User: A tryptophan sits among the helices of a site on my target, a lysozyme inhibitor LprI family protein from Pleomorphomonadaceae.

The target sequence: MTVCRRVVFSVLALTMATLSPAAGRAADPSFDCDRPKGEIETLICGDDELAALDVELAKAFAGALARSAANNVQDLRSSQDDWVKARNACRQADDKRGCAIDAYRKRLGEI

The starting minibinder, 88 residues long: MSKEELDKLIEKYARQIYKKMEGDDNMNMEEFAAFYAIAAAALEEALNGESNREEILSVLREYYSEDEVKEMYSNAKSIIEEALAASA

Folding the sequences together gives this model.
Amino acid sequence: MTVCRRVVFSVLALTMATLSPAAGRAADPSFDCDRPKGEIETLICGDDELAALDVELAKAFAGALARSAANNVQDLRSSQDDWVKARNACRQADDKRGCAIDAYRKRLGEI
Amino acid sequence: MSKEELDKLIEKYARQIYKKMEGDDNMNMEEFAAFYAIAAAALEEALNGESNREEILSVLREYYSEDEVKEMYSNAKSIIEEALAASA
């Protein structure tokens, strides 16, 4: 099965002992928290509001895909890749959490 | 069913379809969006007899091969139809 071979992002190999999500944990973000890619994804995995925003953006991106003509899909992907890089640049901010929240909320308004 | 309940159900199916195809839960946001869209279309088809399936498949053929897209939708149908039959 090769359906996901086209995805270029690799998670960092952070392997943790299995922890069942307890009641009261936020929904998992769209990506794998066993292998977060860098500091900002690690921050998202530990933050209920950021994890919820990530799922909301992933659902919004699914809606954008559904509305796209086939010839516009690559532009949509490219803009999303650029946005991910901008979100991850929040590791350089003094308030990394606030930076990430603002990035998600701004992107939700764009797509 | 509320919109929130429907969204969570589609999310659950998206993760199940991915796991069936890849053997793990290691989606990224782009993969989540693709499988979410497939699951939503397959669920609507199962409940209402029609959907935006061809529009979704056309978009996904820009990411995935035709065989991969067919497999995604076939697995989505199988999982969703089985789940609906079990609750009948």

How do they meet?

Advisor: All structures and binding effects here are computed, and however plausible, none is measured. The binder's second helix lays Met29, Phe32, Ala33 and Tyr36 along the target's Leu57 to Ala62 stretch, while its third helix covers target Leu65, Ala66 and Val73. Salt bridges join binder Asp7 to target Lys59 and binder Glu30 to target Arg77.

User: What does the first trial, Arg61→Lys in the binder's third helix, do?

Advisor: It ranks higher than the start and becomes the working design. Neither side chain holds a steady contact with the target, but the pose shifts and binder Asn26 comes to rest against target Asp32. Any benefit seems indirect.

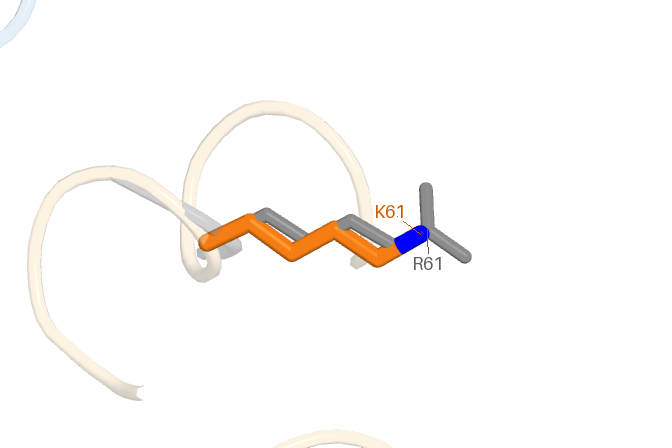
Arg61→Lys, old side chain gray and new orange; target residues, blue in close-ups, are too distant to appear here. Each close-up shows one of several predicted models, with close polar atoms joined by dashes; the text counts only contacts that most of the models share.

User: And Arg15→Gln, in the first helix?

Advisor: Predicted affinity decreases sharply. The arginine donates a hydrogen bond to the backbone of target Pro29, and with glutamine the binder cannot be placed reliably. The shorter side chain may fail to reach that loop.

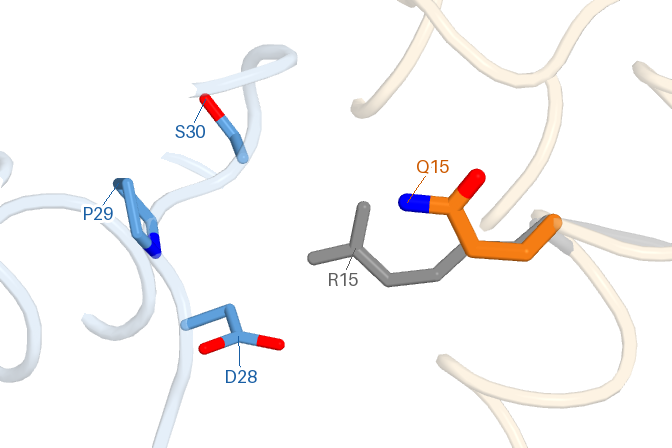
Arg15→Gln laid onto the earlier pose, with target Asp28, Pro29 and Ser30.

User: What about Phe32→Thr, in the second helix?

Advisor: This ranks far lower. The phenylalanine ring lies against target Ser30 and Ala58, whereas the variant's pose is uncertain. Small, polar threonine probably leaves that space unfilled, and its branched side chain suits helices poorly.

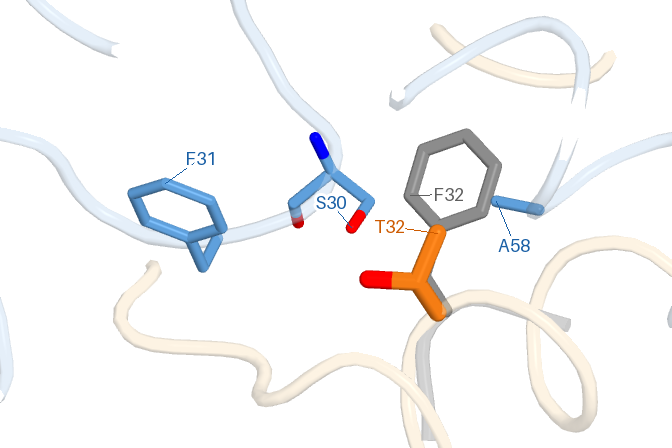
Phe32→Thr laid onto the earlier pose, with target Ser30, Phe31 and Ala58.

User: How does Met29→Tyr fare on the same helix?

Advisor: It is predicted to be strongly deleterious. Flexible methionine fits against target Leu57 and Ala58, and a rigid, bulkier ring may not manage the same fit. The variant has no dependable pose from which to check.

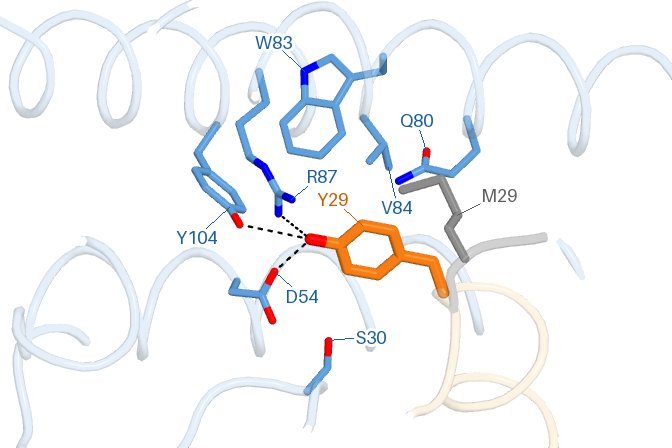
Met29→Tyr, with target Ser30, Asp54, Gln80, Trp83, Val84, Arg87 and Tyr104.

User: What follows from Asp7→Met, in the first helix?

Advisor: The modelled interface deteriorates badly, leaving the binder's placement in doubt. Uncharged methionine cannot replace the aspartate's salt bridge to target Lys59, which suggests that this pairing helps position the helix.

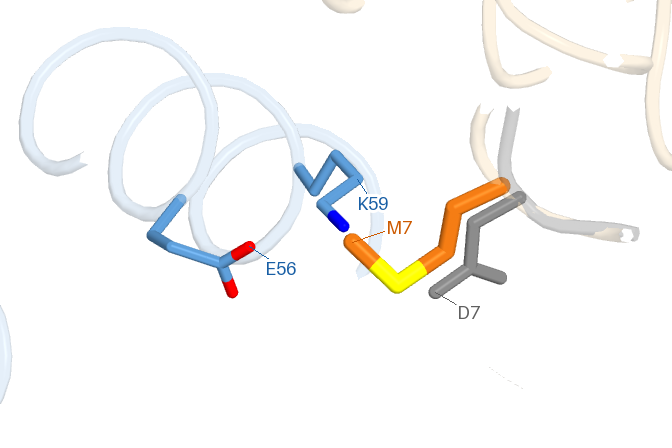
Asp7→Met laid onto the earlier pose, with target Glu56 and Lys59.

User: Back on the second helix, what about Phe32→Leu?

Advisor: It ranks lower than the working design, and again no trustworthy pose emerges. The loss is milder than with threonine, so hydrophobic bulk may count for something beside target Ser30 and Ala58, though neither replacement matches the aromatic ring.

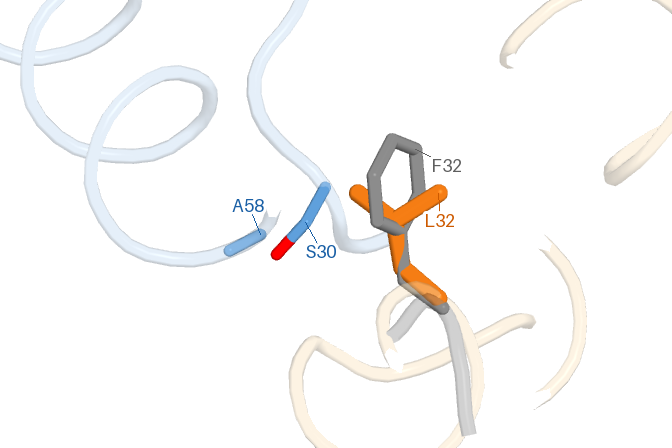
Phe32→Leu laid onto the earlier pose, with target Ser30 and Ala58.

User: And Asn26→Tyr, in the loop before that helix?

Advisor: Predicted affinity decreases. Tyrosine keeps the asparagine's contact with target Asp32 and adds a hydrogen bond to target Lys37, so the contacts do not explain the decline.

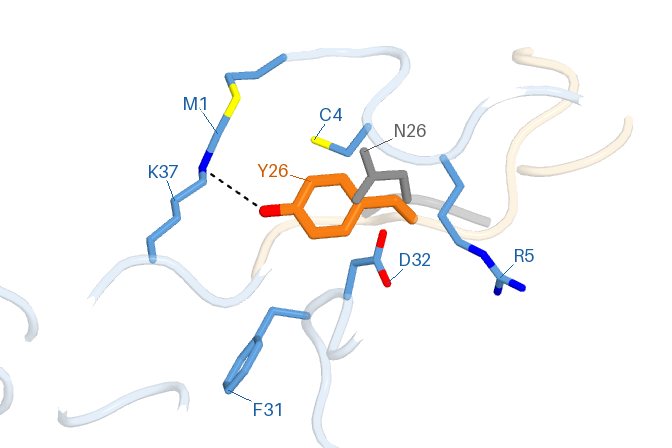
Asn26→Tyr, the old binder laid onto the new pose, with target residues including Phe31, Asp32 and Lys37.

User: What does Lys8→Arg do in the first helix?

Advisor: The mutation is predicted to be neutral and is not kept. Lysine hydrogen-bonds to the backbone of target Ala26, while arginine finds no lasting partner. That bond apparently contributes little.

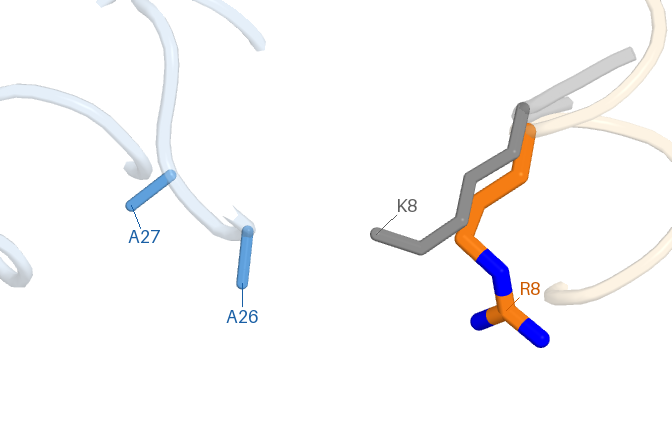
Lys8→Arg, with target Ala26 and Ala27.

User: How about Ser58→Trp, in the third helix?

Advisor: The modelled interface deteriorates. Serine only grazes target Ala70, and tryptophan covers both it and neighbouring Ala69. However, the pose shifts, and binder Glu62 loses its backbone-mediated hydrogen bond with target Gln74. Making room for the ring may cost more than its packing returns.

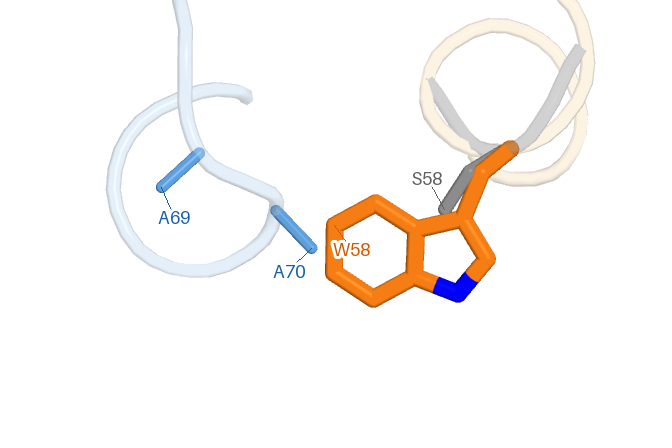
Ser58→Trp, the old binder laid onto the new pose, with target Ala69 and Ala70.

User: And Tyr36→Phe, in the second helix?

Advisor: It ranks much lower. Tyrosine rests against target Lys59 and Ala62, and removing just its hydroxyl leaves no reliable pose. The polar tip may suit the lysine's surroundings, but no specific hydrogen bond accounts for so large an effect.

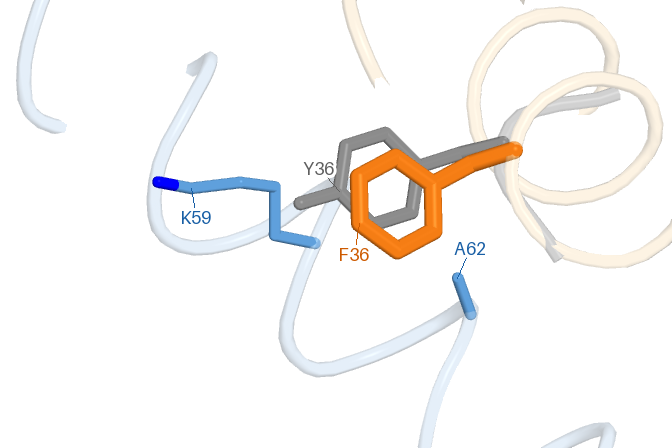
Tyr36→Phe, with target Lys59 and Ala62.

User: What happens with Asn28→Thr, just before the second helix?

Advisor: Predicted affinity increases greatly, and Thr28 joins Lys61 in the working design. Asparagine has no steady target contact, and threonine only brushes target Phe31 and Lys37. Elsewhere, binder Glu11 gains a salt bridge to target Lys59, while binder Asp24 and Asn26 gain backbone-mediated hydrogen bonds with target Arg35. Threonine plausibly settles the loop into a shape that lines up these partners.

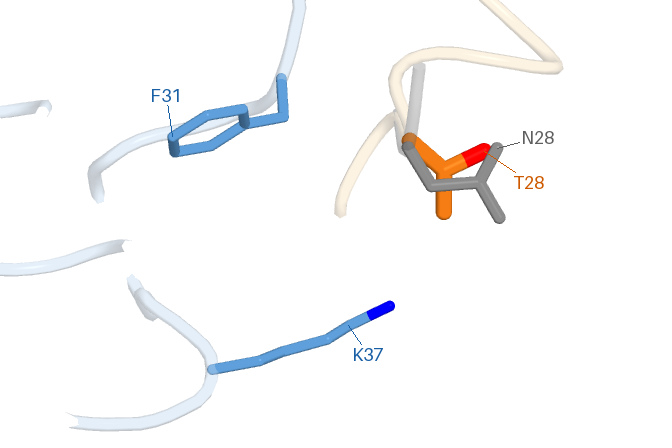
Asn28→Thr, with target Phe31 and Lys37.

User: Then what does Glu11→Gln do in the first helix?

Advisor: A steep decrease in predicted affinity follows. The salt bridge to target Lys59 gives way to a glancing contact with target Val55, although binder Asn26 gains a hydrogen bond to the backbone of target Asp32. Since the two side chains are similar in size, charge is probably what matters.

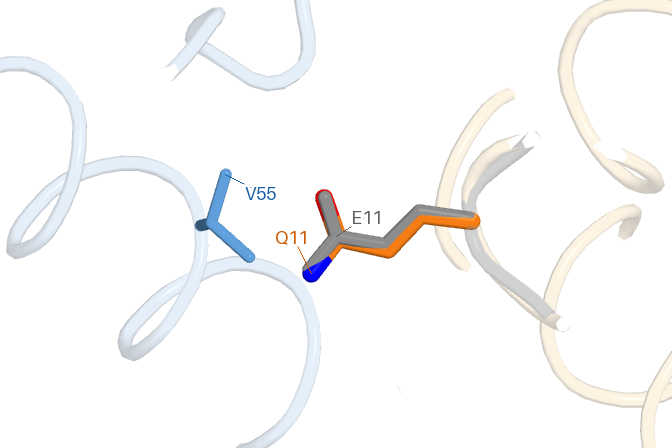
Glu11→Gln, the old binder laid onto the new pose, with target Val55.

User: What about Glu30→Ile, in the second helix?

Advisor: It is predicted to be highly deleterious. Glutamate pairs with target Arg77, despite lying near the like charge of target Asp81. Isoleucine instead touches target Phe61 and Gln80, and binder Asn26 loses its packing against target Asp32. The salt bridge seems worth more than the new packing and any relief from repulsion.

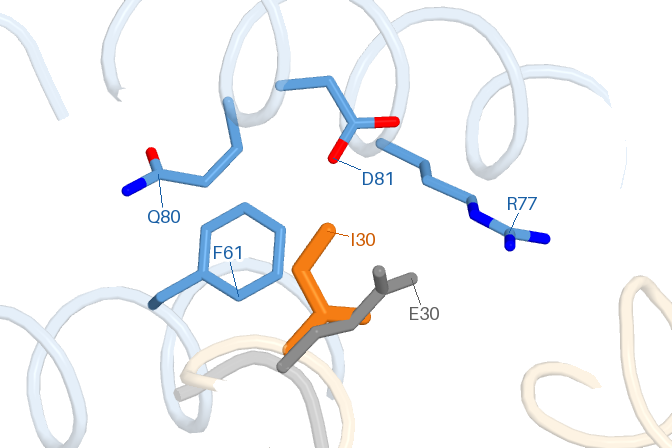
Glu30→Ile, with target Phe61, Arg77, Gln80 and Asp81.

User: And Tyr63→Met, in the third helix?

Advisor: The modelled interface improves, so this mutation is carried forward. Methionine meets the same target residues as tyrosine, Leu65, Val73 and Arg77, and binder Glu11 now also rests against target Val55. A flexible, nonpolar chain may follow this surface more closely than a flat ring.

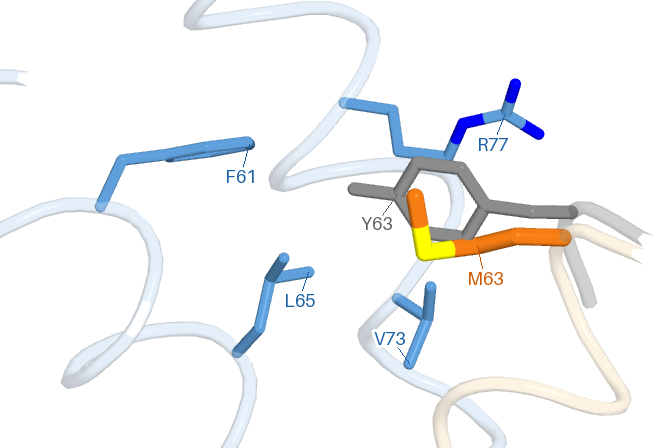
Tyr63→Met, with target Phe61, Leu65, Val73 and Arg77.

User: How does the adjacent Glu62→Tyr fare?

Advisor: It ranks far below the working design. Tyrosine retains the contacts with target Ala70, Val73 and Gln74, adding packing against Gln74 and a backbone-mediated hydrogen bond with target Arg77, which binder Glu30 now also leans on. Yet binder Glu11 loses target Val55 and Lys59, and binder Asn26 loses its hydrogen bond to target Arg35. Those distant losses likely outweigh the local gains.

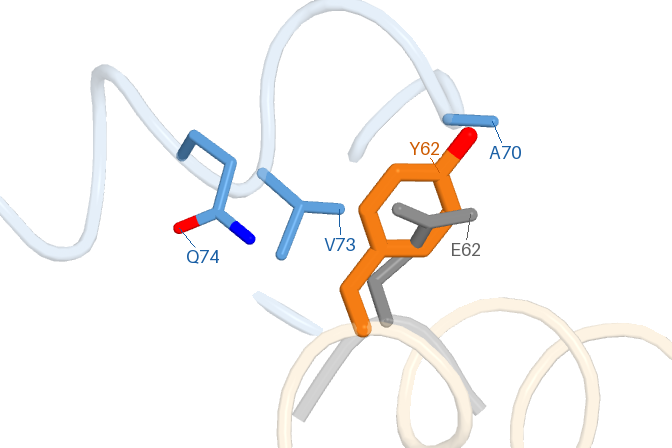
Glu62→Tyr, with target Ala70, Val73 and Gln74.

User: What does Asn26→Asp do in the loop?

Advisor: Predicted affinity is essentially unchanged, and asparagine stays. Both side chains lie against target Arg35, but aspartate trades the hydrogen bond to its backbone for a salt bridge. It also sits against target Asp32, where repulsion may cancel any gain.

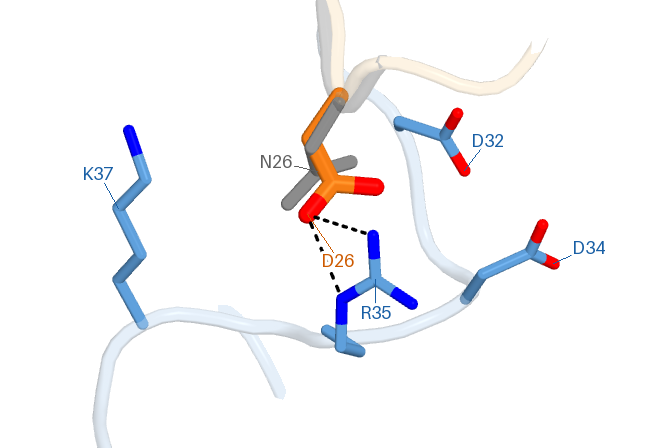
Asn26→Asp, with target Asp32, Asp34, Arg35 and Lys37.

User: Which design is best overall, and what does this target want from a binder?

Advisor: The design combining Arg61→Lys, Asn28→Thr and Tyr63→Met ranks far higher than the start, with a confidently predicted interface.

Its sequence: MSKEELDKLIEKYARQIYKKMEGDDNMTMEEFAAFYAIAAAALEEALNGESNREEILSVLKEMYSEDEVKEMYSNAKSIIEEALAASA

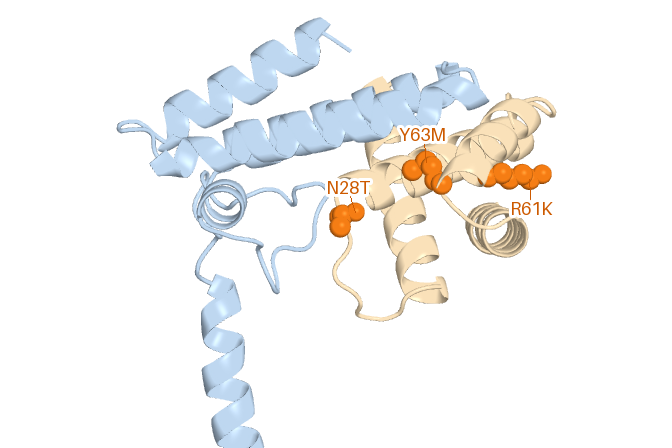
The final complex, target pale blue and binder pale orange, with side chains that differ from the start as orange spheres.

The predictions favor a hydrophobic centre flanked by acidic side chains. On the binder's second helix, that means flexible Met29, aromatic Phe32 and Tyr36 with its hydroxyl, facing the target's Leu57 to Ala62 stretch. On the third, methionine is preferred to tyrosine at position 63, against target Leu65, Val73 and Arg77. Binder Ala33, Ile56 and Val59 add to the packing, though no trial tests them.

Around this centre, the predictions favor binder Asp7 and Glu11 for target Lys59, binder Glu30 for target Arg77, and binder Arg15 for the backbone of target Pro29. In the binder's loop, they favor threonine at 28, with asparagine or aspartate at 26 beside target Arg35. They argue against neutralizing those three salt-bridging acids, shrinking binder Phe32, or placing large aromatics at binder positions 26, 29, 58 and 62, even where a ring adds local contacts.